# Fitting a minibinder to hypoxanthine phosphoribosyltransferase

A phenylalanine on a loop marks the site on our target, hypoxanthine phosphoribosyltransferase from Weissella. Facing it is a helical minibinder of 67 residues. All structures and binding changes here come from computer prediction, with nothing measured at the bench.

Target sequence: MEYKLQRTVLTPEDIQAMVQRVANEINTETAGEELVVVGVMKGAYIWMADLLRAMDRPDVIMDYIDVSSYVGDHSTGHITIQRDLKTDLAGKNVLIMDEVVDSGLTLRYLKADFEQRGAKRVYIAVATDKRPEGFNGDVDVDFVGAKVPNEFLVGYGMDYNENFRNMDSVKILELLDD

Starting binder: EYQLTDPAAVRAFIDSDDKDEAWRLELIRVLYKDLGYLESRIRAGEATPEQERQRREVKRFIRELRQ

The two are predicted to dock like this:
């Protein structure tokens, strides 16, 4: 009928450690040039805030983008930009921040789109990599917080009907039978 | 305003022998969004009998796709 929260996949302590590690990796890779950071909202809100504070550098421009996808009459998915970023990406190093990679469709689309806008480099940082073993969705992710099971997860930006995004841990949500 | 995924399109994908893993994963994600919407309508006491049936159907689709 409903759902229940199951095992904790990432504790608050796990998340704290991965944020600091990934922030250090990003700073090392992108040192010396201004970085445009684009959060994929709403899911990336908390991941982005944590990473930016841990990166602690002055040469960041923050922006965000809101996209959606759906499968319609044609048995195909579509990526639609609901709210576009405002920053000019031409000649810039760009870092896409998202809380999860699963199918890879959204991140693959955004990377190609930002490259078409003239970005110099486009990096991707995800908090969780949910991709099944042997599958990468034809998108390379440059920075990964944690590899996690391909289950339905909530917390740290991941939601169910907009709930749980603000949980300080990542947990499996199990659907109960009717 | 909110548009549910077309159930015929979901059935067609499930019945295919196609191995497009990216689309299977994406379809699961979109169906979880549909389910959340339908359950919120039910919790609010605003769901139609059609929407209650659709909720059960969406749950079945998710389970089939995850097998």
């Amino acid at each position: 009928m409903e759902y229940k929260l199951q095992r904790t996949v990432l504790t608050p302590e796990d998340i704290q450690a991965m944020v600091q590690r990934v922030a250090n990796e990003i700073n090392t890779e992108t040192a010396g040039e201004e970085l445009v950071v684009v959060g994929v909202m709403k899911g990336a809100y908390i991941w982005m805030a944590d990473l930016l504070r841990a990166m602690d550098r002055p040469d960041v421009i923050m922006d965000y983008i809101d996209v959606s996808s759906y499968v319609g009459d044609h048995s195909t998915g579509h990526i639609t930009i609901q709210r576009d970023l405002k920053t000019d990406l031409a000649g810039k190093n760009v870092l896409i921040m998202d809380e999860v990679v699963d199918s890879g469709l959204t991140l693959r689309y955004l990377k190609a789109d930002f490259e078409q806008r003239g970005a110099k480099r486009v990096y991707i940082a995800v908090a969780t990599d949910k991709r099944p073993e042997g599958f990468n969705g034809d998108v390379d992710v440059d920075f990964v917080g944690a590899k996690v099971p391909n289950e339905f997860l909530v917390g740290y930006g991941m939601d169910y009907n907009e709930n749980f995004r603000n949980m300080d841990s990542v947990k499996i949500l199990e659907l109960l039978d009717d | 305003e909110y548009q549910l995924t077309d159930p015929a399109a979901v059935r067609a994908f499930i019945d295919s022998d196609d191995k497009d893993e990216a689309w299977r994963l994406e379809l699961i994600r979109v169906l979880y969004k549909d389910l959340g919407y339908l359950e919120s309508r039910i919790r609010a006491g605003e769901a139609t009998p059609e929407q209650e049936r659709q909720r059960r159907e969406v749950k079945r689709f998710i389970r089939e796709l995850r097998q």

Each mutant is built on and compared with the incumbent, the best design so far. All substitutions are in the binder.

## Mutant 1

What do A to N at position 9 and L to V at position 25 do to affinity? Predicted affinity decreases.

On helix 2, L25 nestles against the target's D102, S103, P132 and F135. The shorter valine misses P132 and F135, a plausible cost. However, N9 on helix 1 also settles against target G72, so the blame cannot be separated.

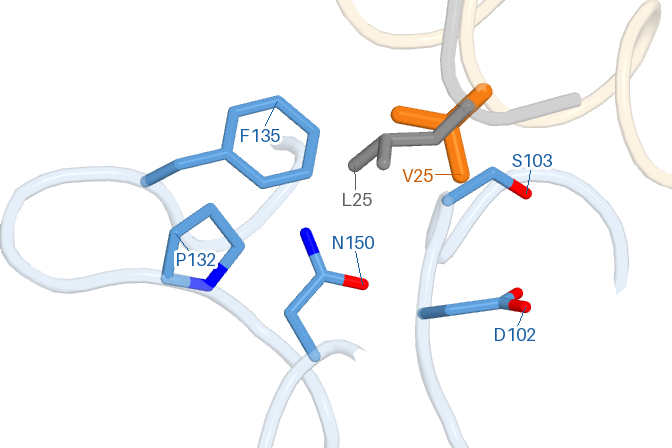
L to V at position 25, with the old side chain gray, the new one orange, and target D102, S103, P132 and F135 blue. Dashes in these pictures mark polar contacts in a single prediction; the description keeps to bonds found in a majority of the models.

## Mutant 2

Is binding tighter, looser or the same with E to K at position 21 and L to Q at position 25? Far looser, by prediction.

K21, on helix 2, still meets target F135, but Q25 retains only target S103. A polar amide probably suits the proline and phenylalanine rings less well than leucine does.

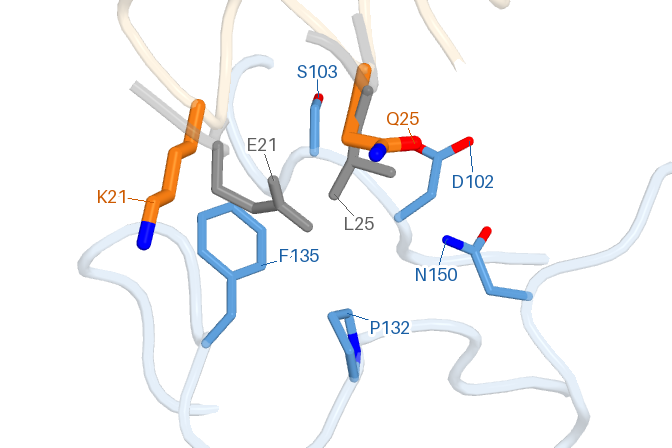
L to Q at position 25 and E to K at position 21, with target S103, P132 and F135.

## Mutant 3

Is L to A at position 35 affinity-enhancing, affinity-reducing or neutral? It is predicted to be affinity-enhancing, and this mutant becomes the incumbent.

Leucine on helix 2 rested on target L175, whereas alanine only grazes L175 and Y160. On helix 3, the binder's R55 and K59 gain salt bridges to target E2. Less bulk may let the helices settle differently.

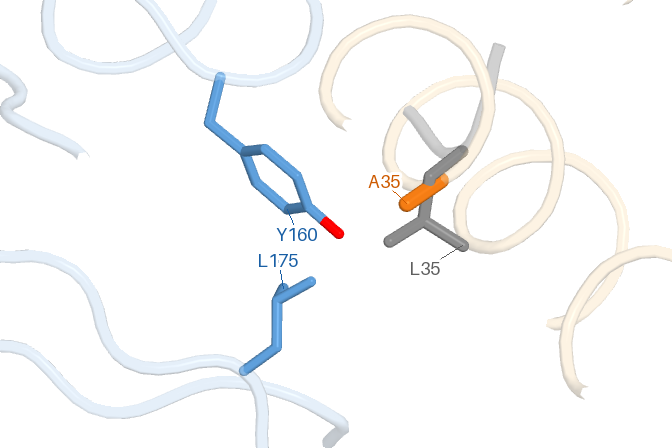
L to A at position 35, with target Y160 and L175.

## Mutant 4

Where do E to F at position 39 and R to K at position 56 belong: stronger binder, weaker binder or no change? Stronger binder, as computed, so both carry forward.

On helix 2, F39 keeps glutamate's contact with target E2 but loses Y3 and a hydrogen bond to Y160. Position 56, on helix 3, still skims target D178. These contacts do not explain the gain, though removing negative charge beside E2 might.

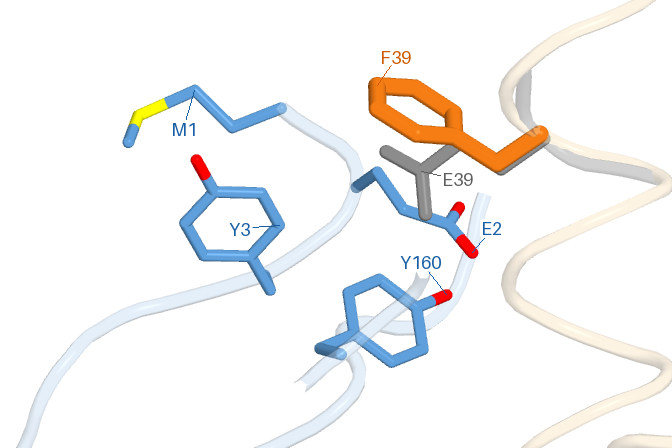
E to F at position 39, with target E2, Y3 and Y160.

## Mutant 5

How do A to I at position 9 and L to V at position 25 affect the thermodynamic favourability of binding? Predicted favourability goes down sharply.

I9 reaches target D73, but V25 again gives up target P132 and F135, and the binder's E26 approaches the similarly charged target D102. The repetition casts suspicion on valine, although position 9 changes both times.

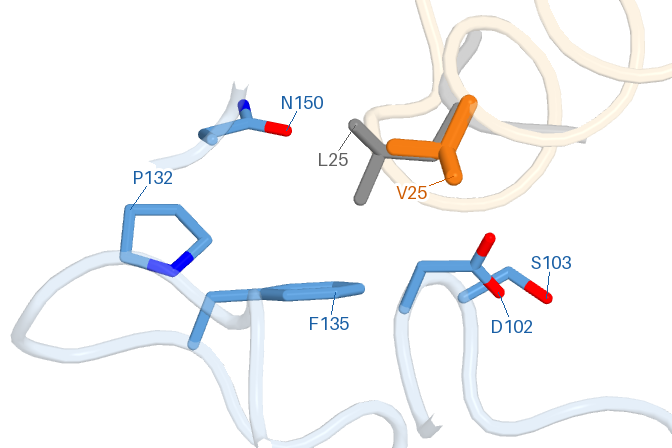
L to V at position 25, with target D102, S103, P132 and F135.

## Mutant 6

With V to L at position 30 and R to K at position 63, would you call the binder stronger or weaker? Neither; predicted binding is comparable.

L30 on helix 2 only brushes the target strand from S69 to V71, much as valine did. K63 on helix 3 preserves the salt bridge to target D177.

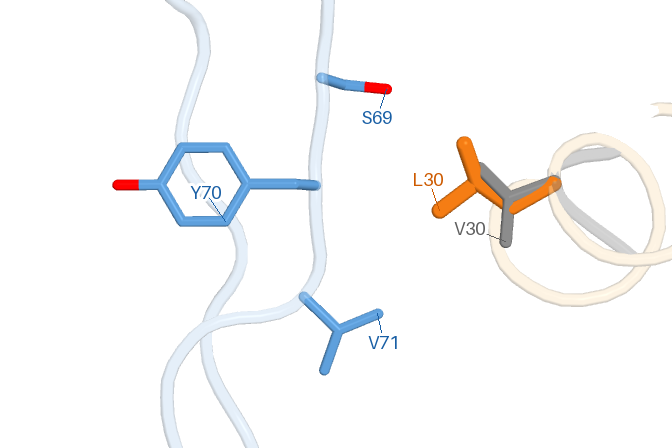
V to L at position 30, with target S69, Y70 and V71.

## Mutant 7

What happens to affinity with E to R at position 21, L to I at position 25, Y to A at position 32 and R to E at position 63? Predicted affinity falls steeply.

The binder cannot be placed reliably, so its new contacts are unknown. Plausible costs include removing the Y32 ring from target F152 and L175, and turning target D177's positive partner negative.

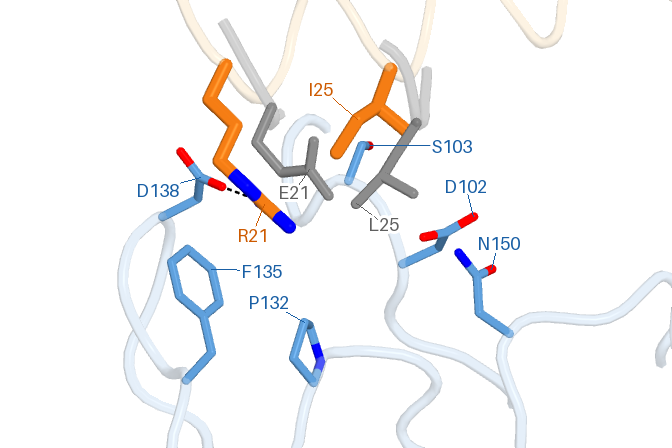
L to I at position 25 and E to R at position 21, with target P132 and F135.

## Mutant 8

What is your verdict on R to K at position 63 alone: tighter, looser or the same? The same, by prediction.

Either side chain pairs with target D177, suggesting that positive charge matters more here than the shape carrying it.

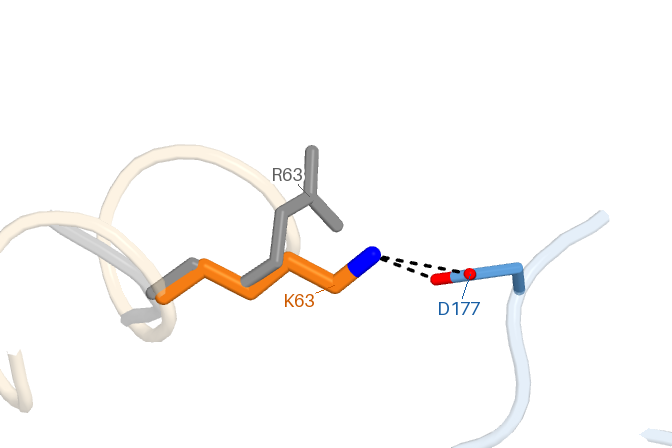
R to K at position 63, with target D177.

## Mutant 9

How would you categorise S to Q at position 16 together with R to K at position 63? Affinity-neutral, as computed.

Serine, in a binder loop, had no lasting contact, and the longer glutamine just reaches target H74. The bridge to target D177 persists, so the interface changes little.

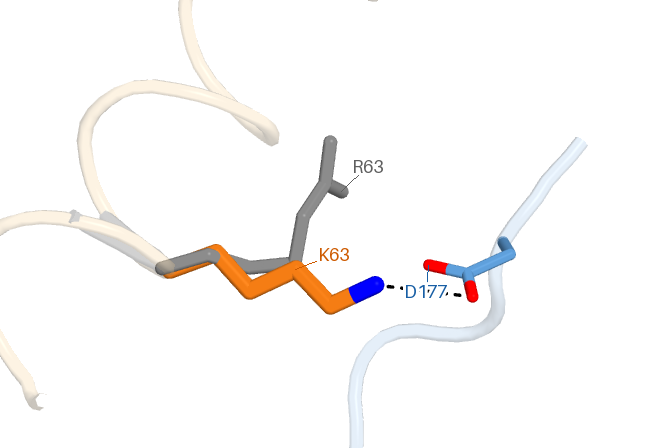
R to K at position 63, beside target D177.

## Mutant 10

Which bin, stronger, weaker or unchanged, fits A to T at position 9, E to W at position 26, F to A at position 39 and I to Y at position 62? Weaker, in the prediction.

On helix 2, W26 lies against target S69 and L105 but forfeits glutamate's hydrogen bonds to S69 and S103. A39 still meets target E2, although K59 loses its bridge there. New packing, by T9 on target V71 and Y62 on target F152 and L175, apparently fails to compensate.

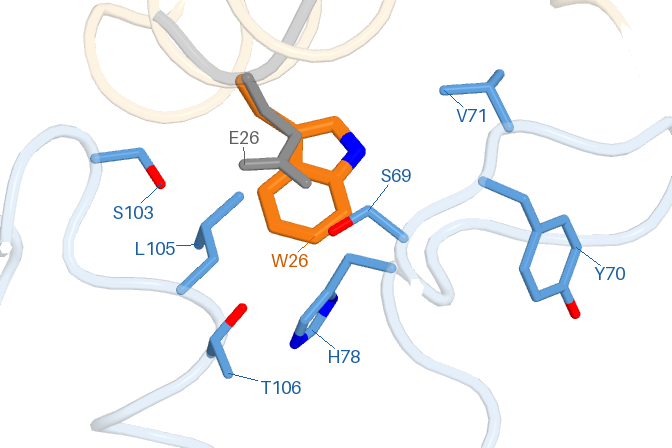
E to W at position 26, with target S69, S103 and L105.

## Mutant 11

How does V to L at position 30 alone affect the favourability of binding? It is predicted to be essentially unaffected.

The longer leucine now rests against target S69 and Y70, but this extra contact seems to add little.

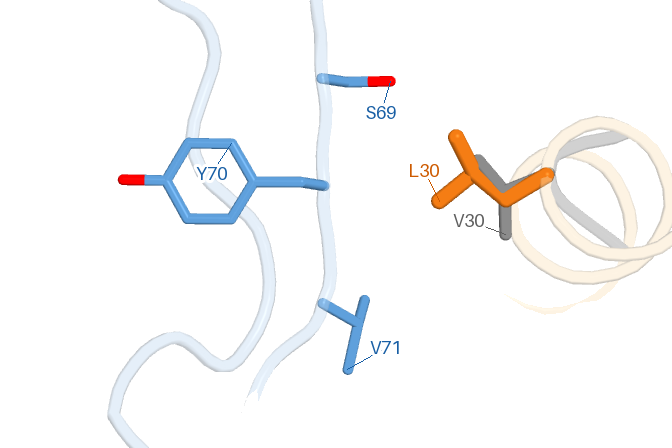
V to L at position 30, beside target S69, Y70 and V71.

## Mutant 12

Would Y to E at position 32 and A to S at position 35 make a stronger or weaker binder? Weaker, as modelled.

Position 32, on helix 2, lets go of target F152 and L175, position 35 loses the incumbent's backbone hydrogen bond to target Y160, and the binder shifts. A carboxylate is probably a poor replacement for a ring on this hydrophobic patch.

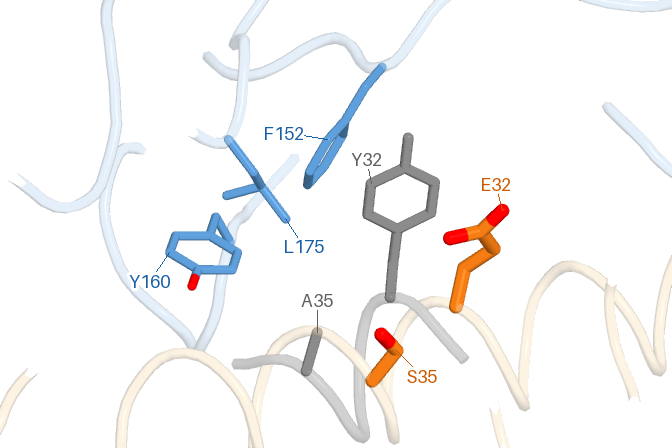
Y to E at position 32 and A to S at position 35, with target F152, Y160 and L175.

## Mutant 13

How does affinity respond to D to M at position 6, E to Q at position 21, L to K at position 25 and R to Y at position 29? Predicted affinity decreases greatly.

No trustworthy arrangement emerges. Lysine would bring charge to leucine's partly hydrophobic seat, and R29's hydrogen bond to target S69 is at risk, but neither cause is isolated.

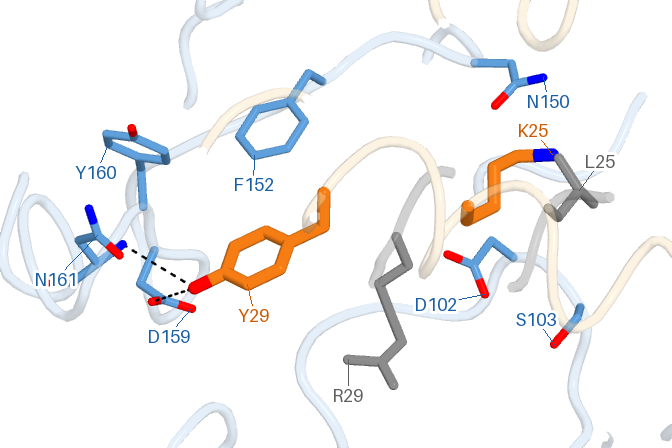
L to K at position 25 and R to Y at position 29, with target D102, S103 and F152.

## Mutant 14

Does binding tighten, loosen or hold with D to N at position 6, E to F at position 26, A to L at position 35 and S to G at position 40? It holds about level, by prediction.

F26 trades hydrogen bonds for packing across target S69, V71, G77 and L105. L35 regains target L175, and R29 gains a salt bridge to target D102. Gains and losses may cancel, so E26 appears replaceable in this company.

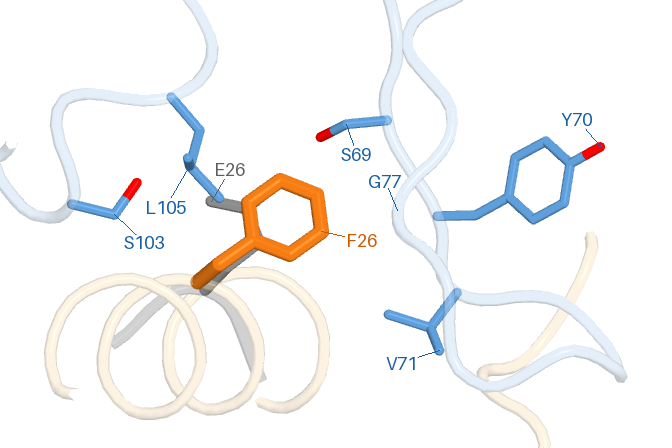
E to F at position 26, with target S69, V71, G77 and L105.

## Mutant 15

Do A to L at position 9, A to I at position 22, L to V at position 27 and F to E at position 39 enhance, reduce or preserve affinity? They are predicted to reduce it severely.

The contacts offer no clear reason: I22 adds target G137, V27 keeps target V71, and E39 recovers its hydrogen bond to target Y160. Returning negative charge beside target E2 may contribute.

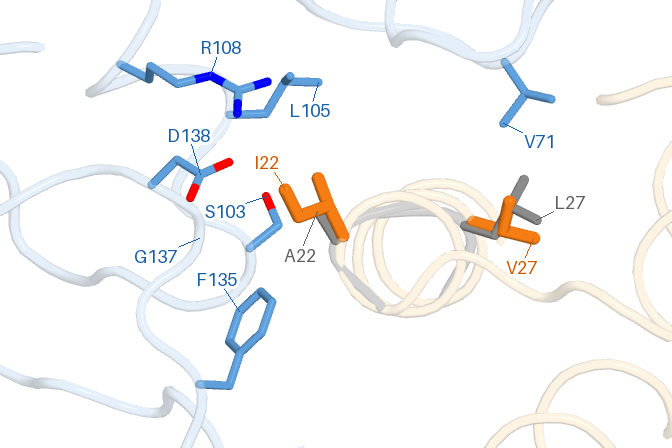
A to I at position 22 and L to V at position 27, with target V71, L105, F135 and G137.

## Mutant 16

Would you file W to F at position 23 under stronger, weaker or no change? No change in predicted binding.

On helix 2, tryptophan covers target T76, G77 and L105, while phenylalanine covers V71, S75 and T76. This surface seems to accept either ring.

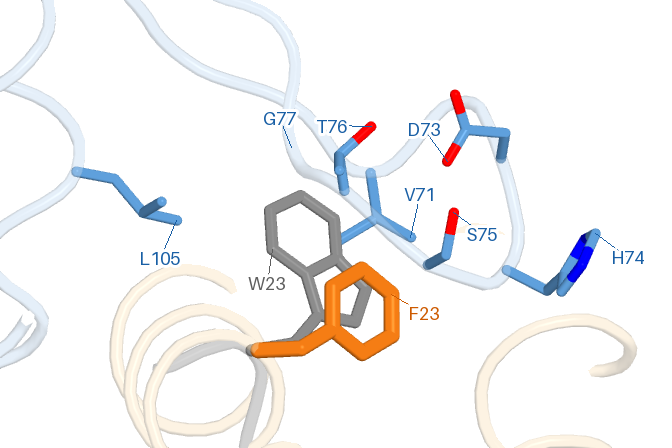
W to F at position 23, with target V71, S75, T76, G77 and L105.

## Mutant 17

How does binding favourability move with W to M at position 23, V to L at position 30, S to G at position 40 and R to K at position 63? It goes up in the prediction, making this the incumbent.

M23 only skims tryptophan's former patch, L30 leans on target Y70, G40 stays marginal at target N161, and K63 keeps its bridge. F39 gains contact with target Y160, and R43 hydrogen-bonds to target N163. The substitutions at 30 and 63 were neutral earlier, which suggests that the others, or the combination, matter.

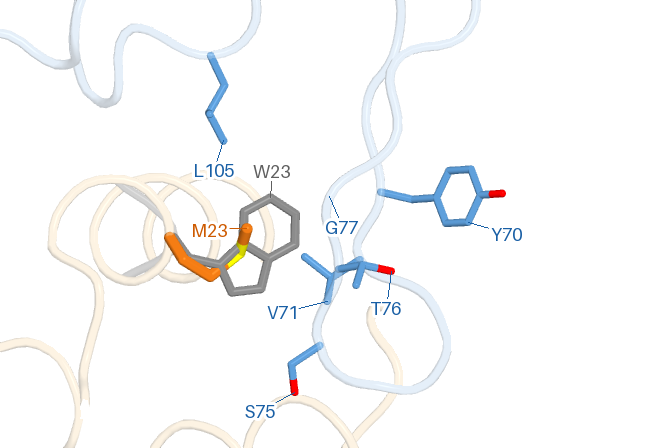
W to M at position 23, with target V71, S75, T76, G77 and L105.

## Mutant 18

Would you call the binder stronger or weaker after A to Q at position 9? Neither; predicted binding is comparable, and alanine stays.

Glutamine keeps the backbone hydrogen bond to target S75, lies along V71, G72 and D73, and hydrogen-bonds to the backbone of H74 and S75. Immobilising a flexible polar side chain and stripping its water may offset those gains.

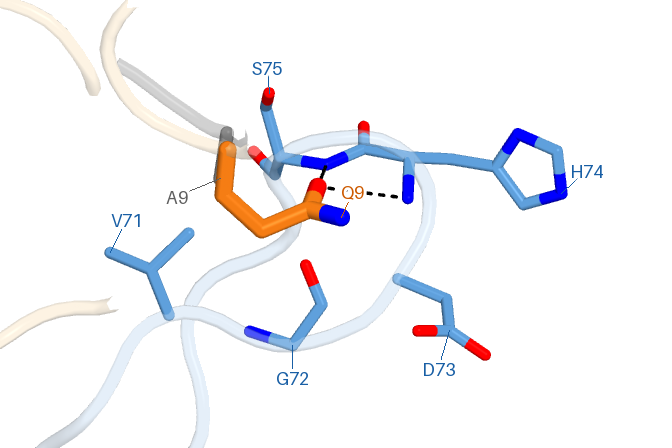
A to Q at position 9, with target V71 through S75.

## What the target wants

The best design is mutant 17, predicted to bind far better than the start. It carries M23, L30, A35, F39, G40, K56 and K63.

Final binder: EYQLTDPAAVRAFIDSDDKDEAMRLELIRLLYKDAGYLFGRIRAGEATPEQERQRKEVKRFIKELRQ

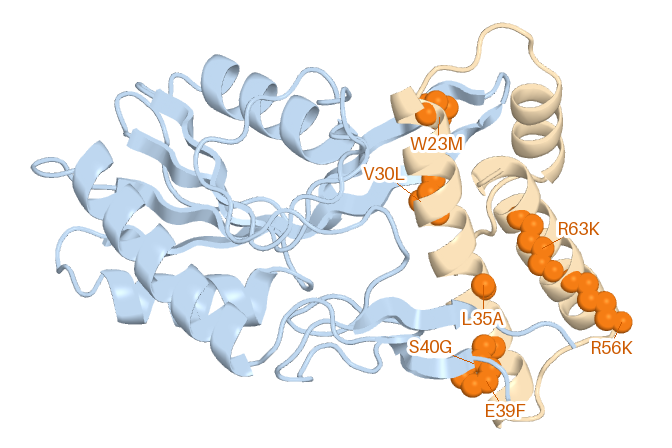
The final complex, with the target pale blue, the binder pale orange and substituted side chains as orange spheres.

Along helix 2, the predictions favour leucine at 25 against target P132 and F135, and tyrosine at 32 against target F152 and L175. Every mutant replacing either fares worse, though always alongside other substitutions. E26 and R29 supply hydrogen bonds to target serines, with phenylalanine tolerated at 26 in one combination.

The predictions also favour a small alanine at 35 and, less certainly, an uncharged ring at 39. On helix 3, positive side chains at 55, 59, 63 and 66 match the target's acidic E2, E151, D177 and D178. Positions 23 and 30 accept more than one hydrophobic side chain.

On this evidence, avoid shorter, polar or charged replacements at 25, be wary of acids at 32, 39 and 63, and do not assume that extra contacts improve predicted affinity.